A nanobody against a Methylobacterium DUF6883 domain-containing protein

The target, a DUF6883 domain-containing protein from Methylobacterium, or possibly one domain of it: MTGQTDRVGWIIDAPKIARYLLDLSHPIGGPKAKFLLRFGFTPQDPNALVLALVAHAMGNLPGVKKDQPKGPPRIIFEGTVTAPDGRDMPLRTVWEPSDSPPEMRFVTPVPLTRRKTG

The starting binder, a nanobody (VHH) of 120 residues: ELQLVESGGGLVQAGGSLTVSCAASGRTSGISYMGWSRQAPGKERELVAGIFDSGITKYADTVKGRFTISRDNAKNTLYLQMNSLKPEDTAMYYCAALDPRSSFTLTAYWGQGTQVTVSG

Modelled complex:
Amino acid sequence: MTGQTDRVGWIIDAPKIARYLLDLSHPIGGPKAKFLLRFGFTPQDPNALVLALVAHAMGNLPGVKKDQPKGPPRIIFEGTVTAPDGRDMPLRTVWEPSDSPPEMRFVTPVPLTRRKTG
Amino acid sequence: ELQLVESGGGLVQAGGSLTVSCAASGRTSGISYMGWSRQAPGKERELVAGIFDSGITKYADTVKGRFTISRDNAKNTLYLQMNSLKPEDTAMYYCAALDPRSSFTLTAYWGQGTQVTVSG
Repeated sequence: MTGQTDRVGWIIDAPKIARYLLDLSHPIGGPKAKFLLRFGFTPQDPNALVLALVAHAMGNLPGVKKDQPKGPPRIIFEGTVTAPDGRDMPLRTVWEPSDSPPEMRFVTPVPLTRRKTG
Repeated sequence: ELQLVESGGGLVQAGGSLTVSCAASGRTSGISYMGWSRQAPGKERELVAGIFDSGITKYADTVKGRFTISRDNAKNTLYLQMNSLKPEDTAMYYCAALDPRSSFTLTAYWGQGTQVTVSG
């Protein structure tokens, strides 16, 4: 019998890492970069962030599927991922699935800094 | 092409222990993360435990203190030691691995699963 292995591609657009999420000077992404650098991510090792984003999704299964009026549904993961400095980093990640081939395309991270309660 | 084969599942009484294993073969260099997820009938797949190549681990709250993940890089084998098993741990247990294909693309591989059934 085959132990056939299933596979899913996890795709992150390169400019989102190097030129947005790890770029302190980016006018819109700078606050996210500040958050990520506080947890030990660095521009010198961008692949650590790529792995963390995918591991966040894998570690916070099953996620929440959110249908949209147009386009594919989104899958939202909320929870922590262990950061390079050893702390649990609270984060929301948003992904768009497709099924030919099976892929998850990264949309955005949202730091889960506190605040809300109510 | 990476292949993952789980083994060690079976029937065990509540309170008992079991170790499941996942052997990785084929293109195994560069695996950056391995983990266990589980799926009970009629439910969605959920995380059990994961381990990064750095040695950092993560556990679902429902298994913390009872389950231990470990990885033998020389054998490309992932283990899950499950202690103090409960009927709600009954599920198909799937091994997963993350393999970088480029700087910004990872492929997640999933095995076919091994059944763990906790009675009593």

The site combined a target strand running from Arg7 to Ile11, a helical face bearing Asn47, Val50, Leu51, Val54, Ala55, Met58 and Gly59, and another strand bearing Thr80 and Thr82. The binder's CDR3 loop paired with the first strand through backbone hydrogen bonds and laid side chains against the helical face, while CDR2 reached from that face to Thr80 and Thr82. Numbering is sequential along each chain and follows no antibody scheme. All structures and binding effects described here were computed, not measured.

Each candidate carried one replacement in the binder and was compared with the reference, meaning the best design up to that point.

Candidate 1. Predicted binding deteriorated sharply after A108Y in CDR3. Ala108 had paired its backbone with target Val8 and rested against target Met58, whereas the tyrosine variant could not be placed reliably on the target. A residue held by strand pairing has little freedom to move aside, so a large ring probably did not fit. The starting design remained the reference.

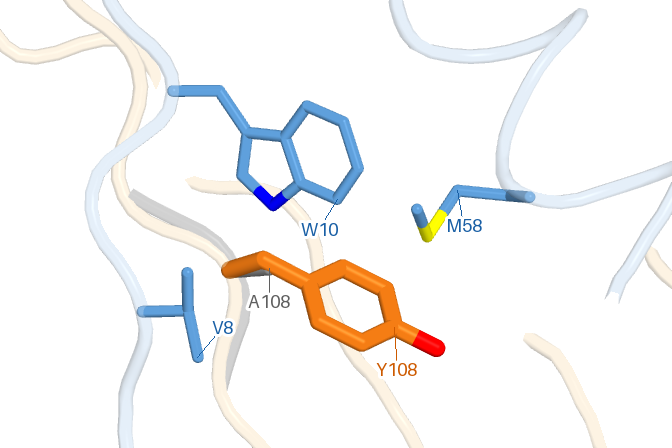
A108Y beside target Val8, Trp10 and Met58, with the old side chain in gray, the new one in orange and target residues in blue. These views use one predicted model apiece and draw its polar contacts as dashes; only those that persist from model to model count as bonds in the text.

Candidate 2. Introduced into the reference, L98F in CDR3 loosened predicted binding. Leu98 had lain against target Val54, Ala55 and Met58, and phenylalanine kept these partners and added Leu51. Elsewhere, binder Leu106 gained packing against target Trp10, but binder Phe104 lost touch with target Val50. The rigid ring may have unsettled its neighbours, a reminder that touching more residues need not mean fitting better. Leucine was retained.

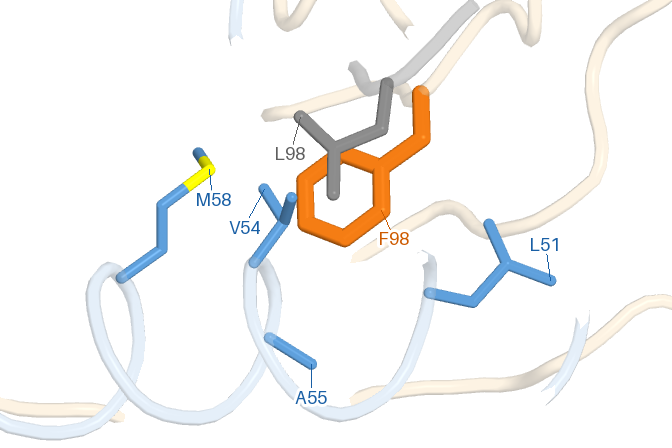
L98F with target Leu51, Val54, Ala55 and Met58.

Candidate 3. With S103N in CDR3, the modelled complex held about as well as before. Ser103 had only grazed target Asn47 and Val50, and asparagine found no lasting partner. Binder Ala108 gained contact with target Trp10, while target Arg7 lost its contact with binder Thr107 and came near the like charge of binder Arg101. Position 103 appeared to contribute little, and the replacement was not kept.

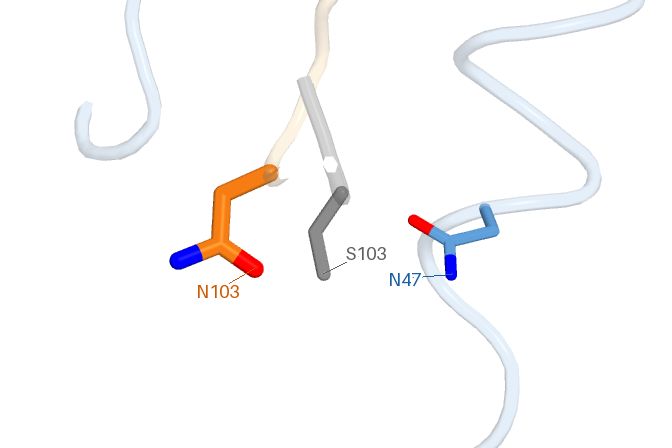
S103N with target Asn47.

Candidate 4. F104D in CDR3 made predicted binding weaker. Phe104 had formed a backbone hydrogen bond with target Ile12 and settled its ring among Ala14, Ile17 and Val50. With aspartate the binder sat differently, the new residue bonding backbone to backbone with target Ala14 and touching Pro15. Burying a carboxylate among nonpolar groups is costly, which may explain the shift. The reference stood.

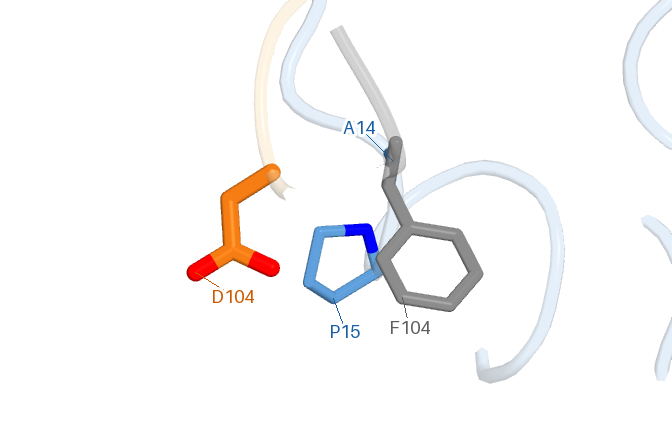
F104D with target Ala14 and Pro15, the old binder superimposed on the new pose.

Candidate 5. Computed binding remained comparable after S32D in CDR1. Serine and aspartate both touched target Leu51, although binder Thr107 lost its contact with target Arg7. The charge was presumably tolerated because it could stay exposed to water here. It brought no advantage and was not carried forward.

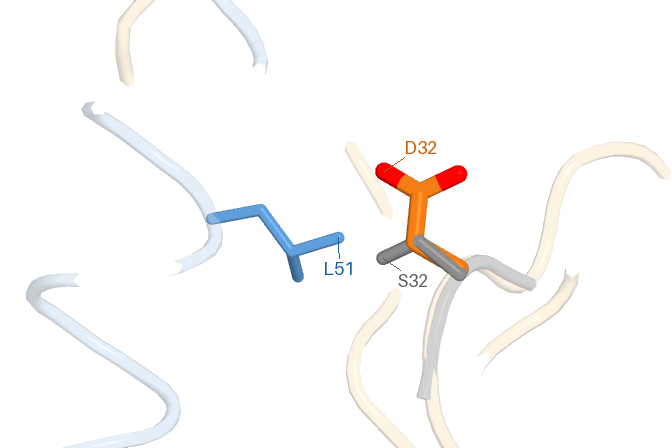
S32D with target Leu51.

Candidate 6. Built into the reference, F104G loosened predicted binding. Glycine left nothing to fill the space among target Ala14, Ile17 and Val50, and no dependable arrangement of the complex emerged. Its flexibility may also have undermined the backbone pairing with target Ile12. Taken with the aspartate result, this suggested that losing the ring was harmful in itself. Phe104 stayed.

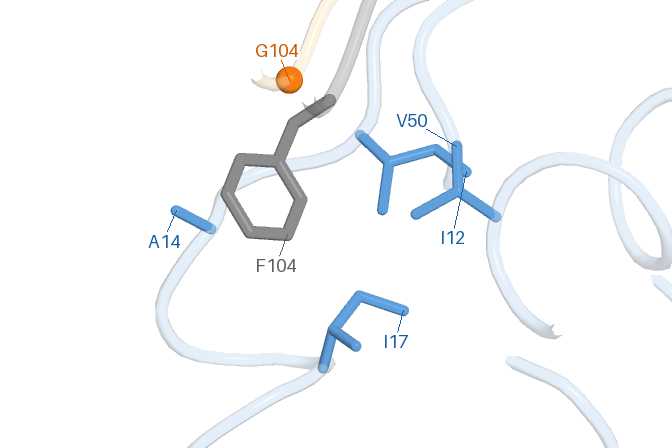
F104G with target Ile12, Ala14, Ile17 and Val50, the variant superimposed on the earlier design's pose.

Candidate 7. With F52E in CDR2, the complex was predicted to be about as stable as before. Phe52 had covered target Leu51 and Ala55, while glutamate merely brushed Thr82. Binder Tyr33 now met target Met58, and binder Lys58 exchanged its hydrogen bond to the target's Thr80 side chain for bonds to Asn60 and the Gly59 backbone. These adjustments may have offset the missing ring. The reference was unchanged.

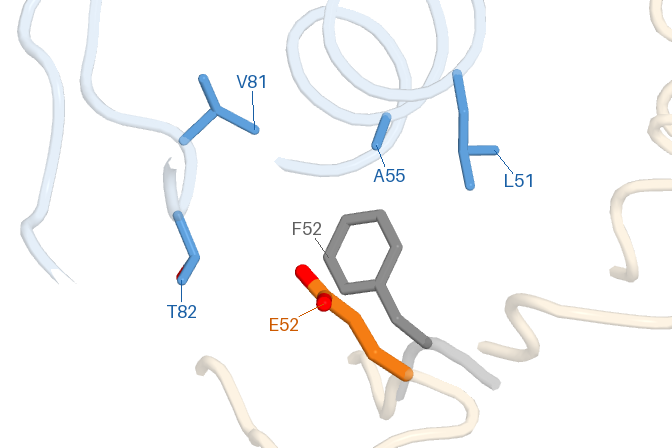
F52E with target Leu51, Ala55, Val81 and Thr82.

Candidate 8. K58L in CDR2 made predicted binding much weaker. Lys58 had lain against target Gly59 and hydrogen-bonded to both the backbone and the side chain of Thr80. The leucine variant had no trustworthy placement on the target. Leucine's shorter side chain cannot donate hydrogen bonds, so the loss of a long polar reach was a likely cause. Lysine was retained.

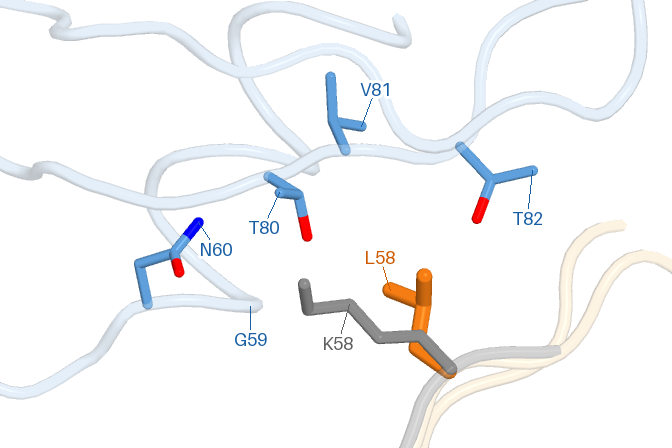
K58L with target Gly59, Asn60, Thr80, Val81 and Thr82, the variant superimposed on the earlier design's pose.

Candidate 9. Modelled binding remained comparable after K58R. Arginine preserved the hydrogen bonds to target Thr80 and leaned on Thr82 in place of Gly59. Being long, positive and a hydrogen-bond donor, it could apparently do the work of lysine where leucine could not. Lacking a clear gain, this candidate did not displace the reference.

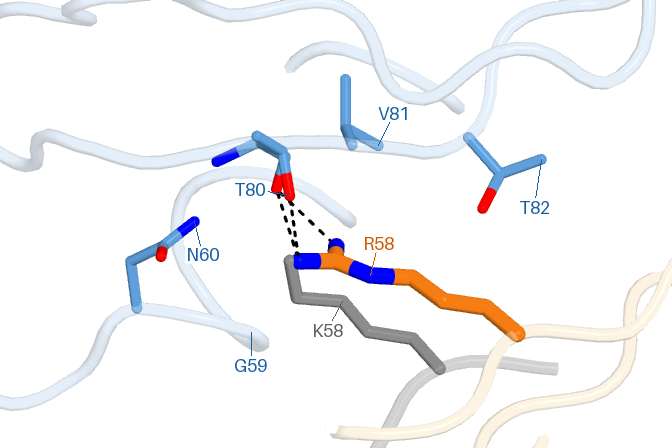
K58R with target Gly59, Asn60, Thr80, Val81 and Thr82.

Candidate 10. Placed in the reference, P100R in CDR3 tightened predicted binding. Pro100 had made no consistent contact with the target, whereas arginine lay against target Asn47 and hydrogen-bonded to its backbone. Binder Tyr33 and Ile56 also gained contacts, with target Ala55 and Pro84 respectively. The benefit may have come from the new hold on the helix, from freeing the loop of proline's constraint, or from both. This candidate became the reference.

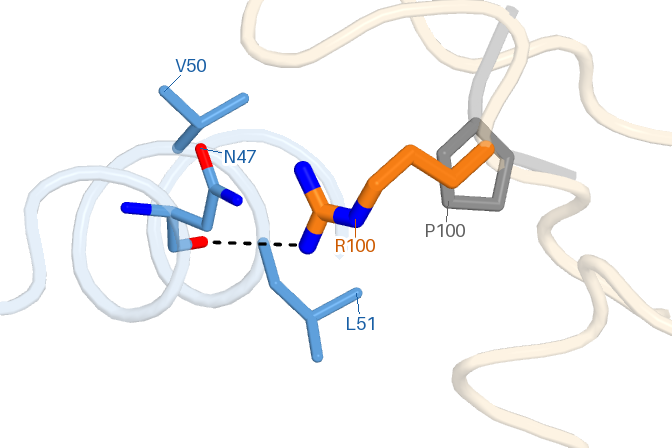
P100R with target Asn47, Val50 and Leu51.

Candidate 11. Owing to L98M, the modelled complex weakened. In the new reference, Leu98 touched target Leu51 as well as Val54, Ala55 and Met58, and methionine gave up Leu51. Binder Tyr33 also left target Ala55, though binder Glu1 gained a salt bridge with target Arg7. Since both a flexible chain and an aromatic ring had fared worse, leucine's compact, branched shape seemed to suit this surface, and it was kept.

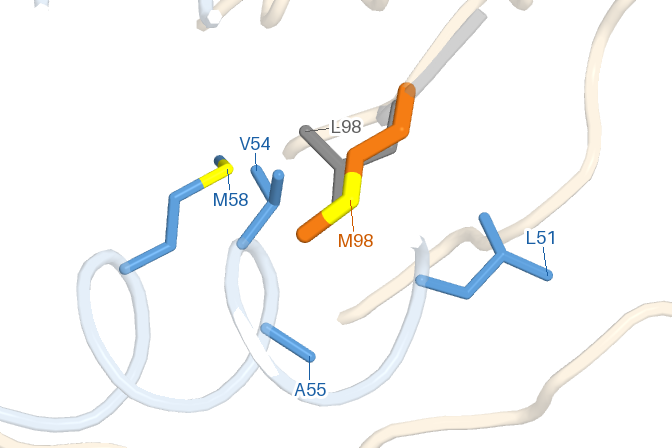
L98M with target Leu51, Val54, Ala55 and Met58.

Candidate 12. K58R, tried this time alongside Arg100, made predicted binding stronger. Where lysine had bonded to target Thr80, arginine now rested on Ala55 and hydrogen-bonded to its backbone. Binder Glu1 gained a salt bridge with target Arg7 and the backbone of binder Leu4 bonded to target Thr5, while binder Tyr33 lost target Ala55. The same replacement had been neutral in candidate 9, so its value appeared to depend on the residue at 100. The design with both arginines became the reference.

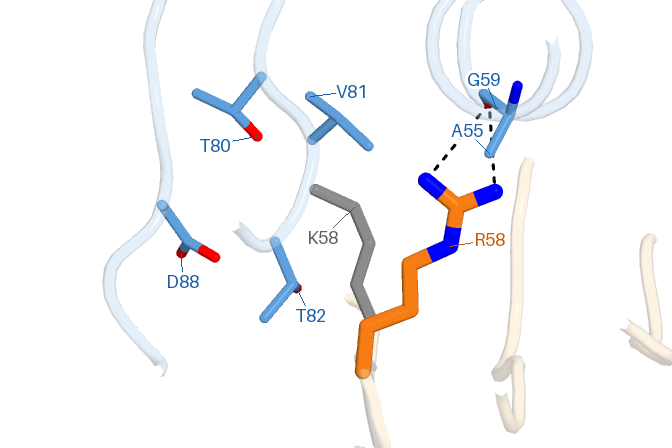
K58R with target Ala55, Gly59, Thr80, Val81, Thr82 and Asp88.

Candidate 13. Predicted binding deteriorated greatly after R58W. Arginine's packing and hydrogen bond at target Ala55 disappeared, and tryptophan touched only Thr82. Its ring nitrogen can donate a hydrogen bond, but made none to the target here. As with leucine, hydrophobic bulk seemed a poor substitute for a flexible chain with a charged tip. Arg58 stayed.

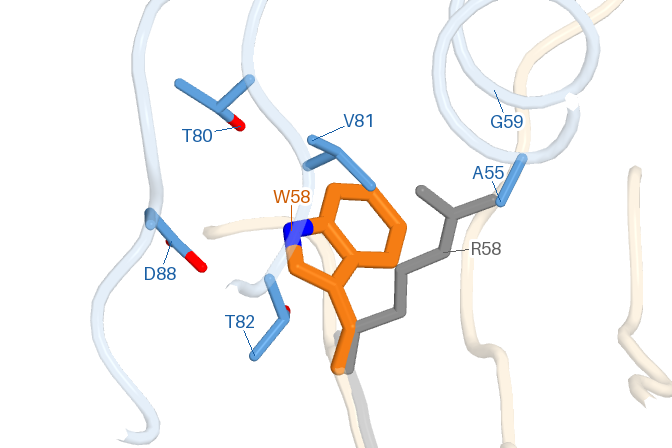
R58W with target Ala55, Gly59, Thr80, Val81, Thr82 and Asp88.

Candidate 14. Introduced into the reference, T105M in CDR3 left computed binding about the same. Thr105 had only skimmed target Trp10 and Ile11, and methionine made fuller contact with Ile11. Side chains alternate sides along an extended strand, so this one probably faced away from the surface occupied by binder Phe104 and Leu106 and mattered less. The replacement was not kept.

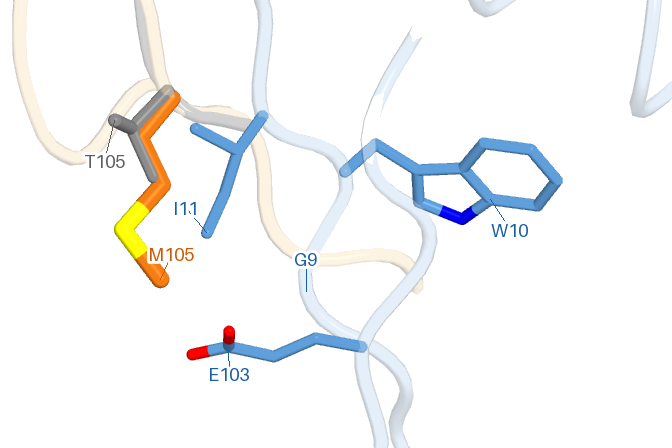
T105M with target Gly9, Trp10, Ile11 and Glu103.

Candidate 15. As a result of F104L, the modelled complex weakened. Leucine preserved the backbone bond with target Ile12 and the contact with Ala14, but no longer reached Ile17 or Val50. Nonpolar character alone thus appeared insufficient, and all three replacements at this position pointed to a need for the ring's size and shape. The reference stood.

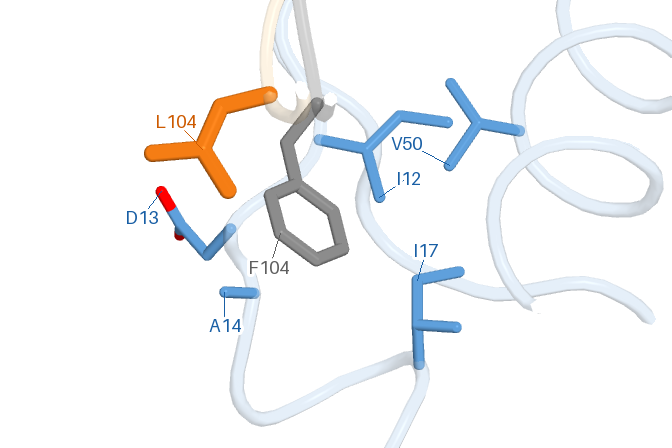
F104L with target Ile12, Asp13, Ala14, Ile17 and Val50.

Candidate 16. A108S made predicted binding stronger. Serine kept alanine's backbone pairing with target Val8 and its contact with Met58, and it also touched and hydrogen-bonded to Trp10. Binder Leu4 and Tyr109 lost their contacts with target Thr5. A small hydroxyl group plausibly supplied a useful polar bond in a space too tight for tyrosine. This candidate became the reference.

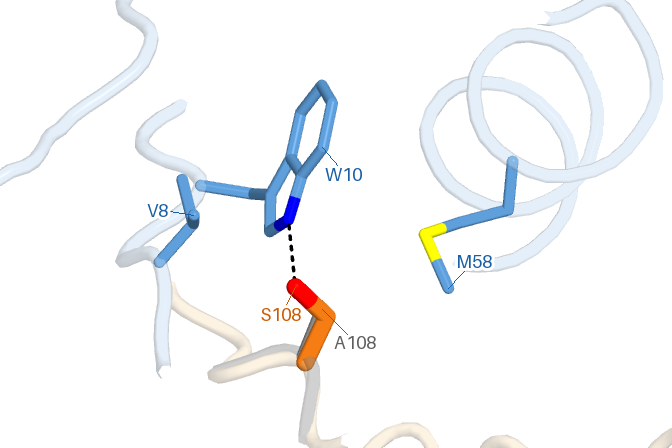
A108S with target Val8, Trp10 and Met58.

Candidate 17. Predicted binding remained comparable after Y109A in CDR3. Alanine still touched target Arg7, as tyrosine had, and the backbone of binder Leu2 gained a hydrogen bond to that residue. Binder Thr107 and Ser108 lost their packing against target Arg7 and Trp10 respectively. The ring seemed dispensable, but removing it gained nothing, so Tyr109 remained.

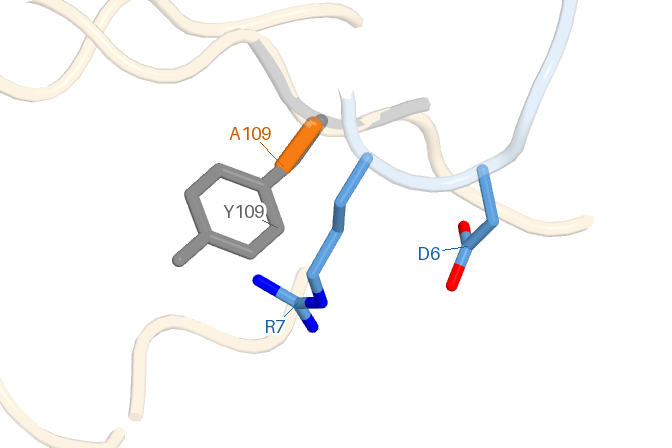
Y109A with target Asp6 and Arg7.

The best design overall was candidate 16, which carried K58R, P100R and A108S. Its predicted binding was far better than that of the start, and its interface was modelled with confidence.

Its sequence: ELQLVESGGGLVQAGGSLTVSCAASGRTSGISYMGWSRQAPGKERELVAGIFDSGITRYADTVKGRFTISRDNAKNTLYLQMNSLKPEDTAMYYCAALDRRSSFTLTSYWGQGTQVTVSG

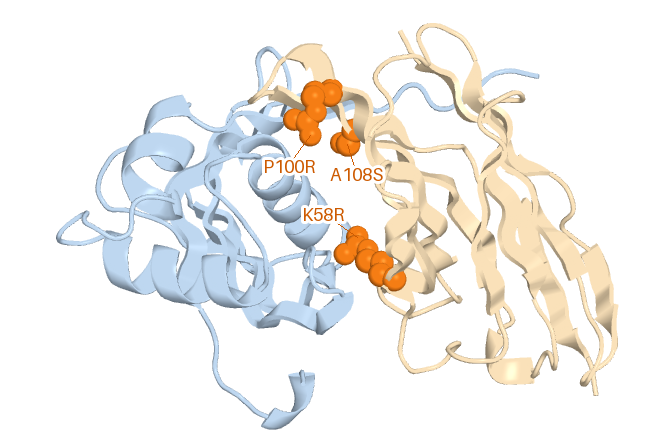
The whole final complex, with the target in pale blue, the binder in pale orange and the side chains that differ from the start as orange spheres.

Against this target, the predictions favor a CDR3 that pairs its backbone at positions 104, 106 and 108 with target Ile12, Trp10 and Val8 while covering the helical face with well-fitted nonpolar side chains. They prefer phenylalanine at 104, leucine at 98 and a small residue at 108, where serine can also bond to target Trp10. Binder Leu106 and Trp110 shared in the packing but were never varied. The predictions also favor long hydrogen-bond donors at 58 and 100, best supplied by arginine at both, reaching the target backbone at Ala55 and Asn47.

They disfavor a bulky ring at 108, a smaller or acidic residue at 104, phenylalanine or methionine at 98, and hydrophobic residues at 58. Binder positions 32, 52, 103, 105 and 109 each tolerated the one replacement tried, so they appear to offer the most room for variation.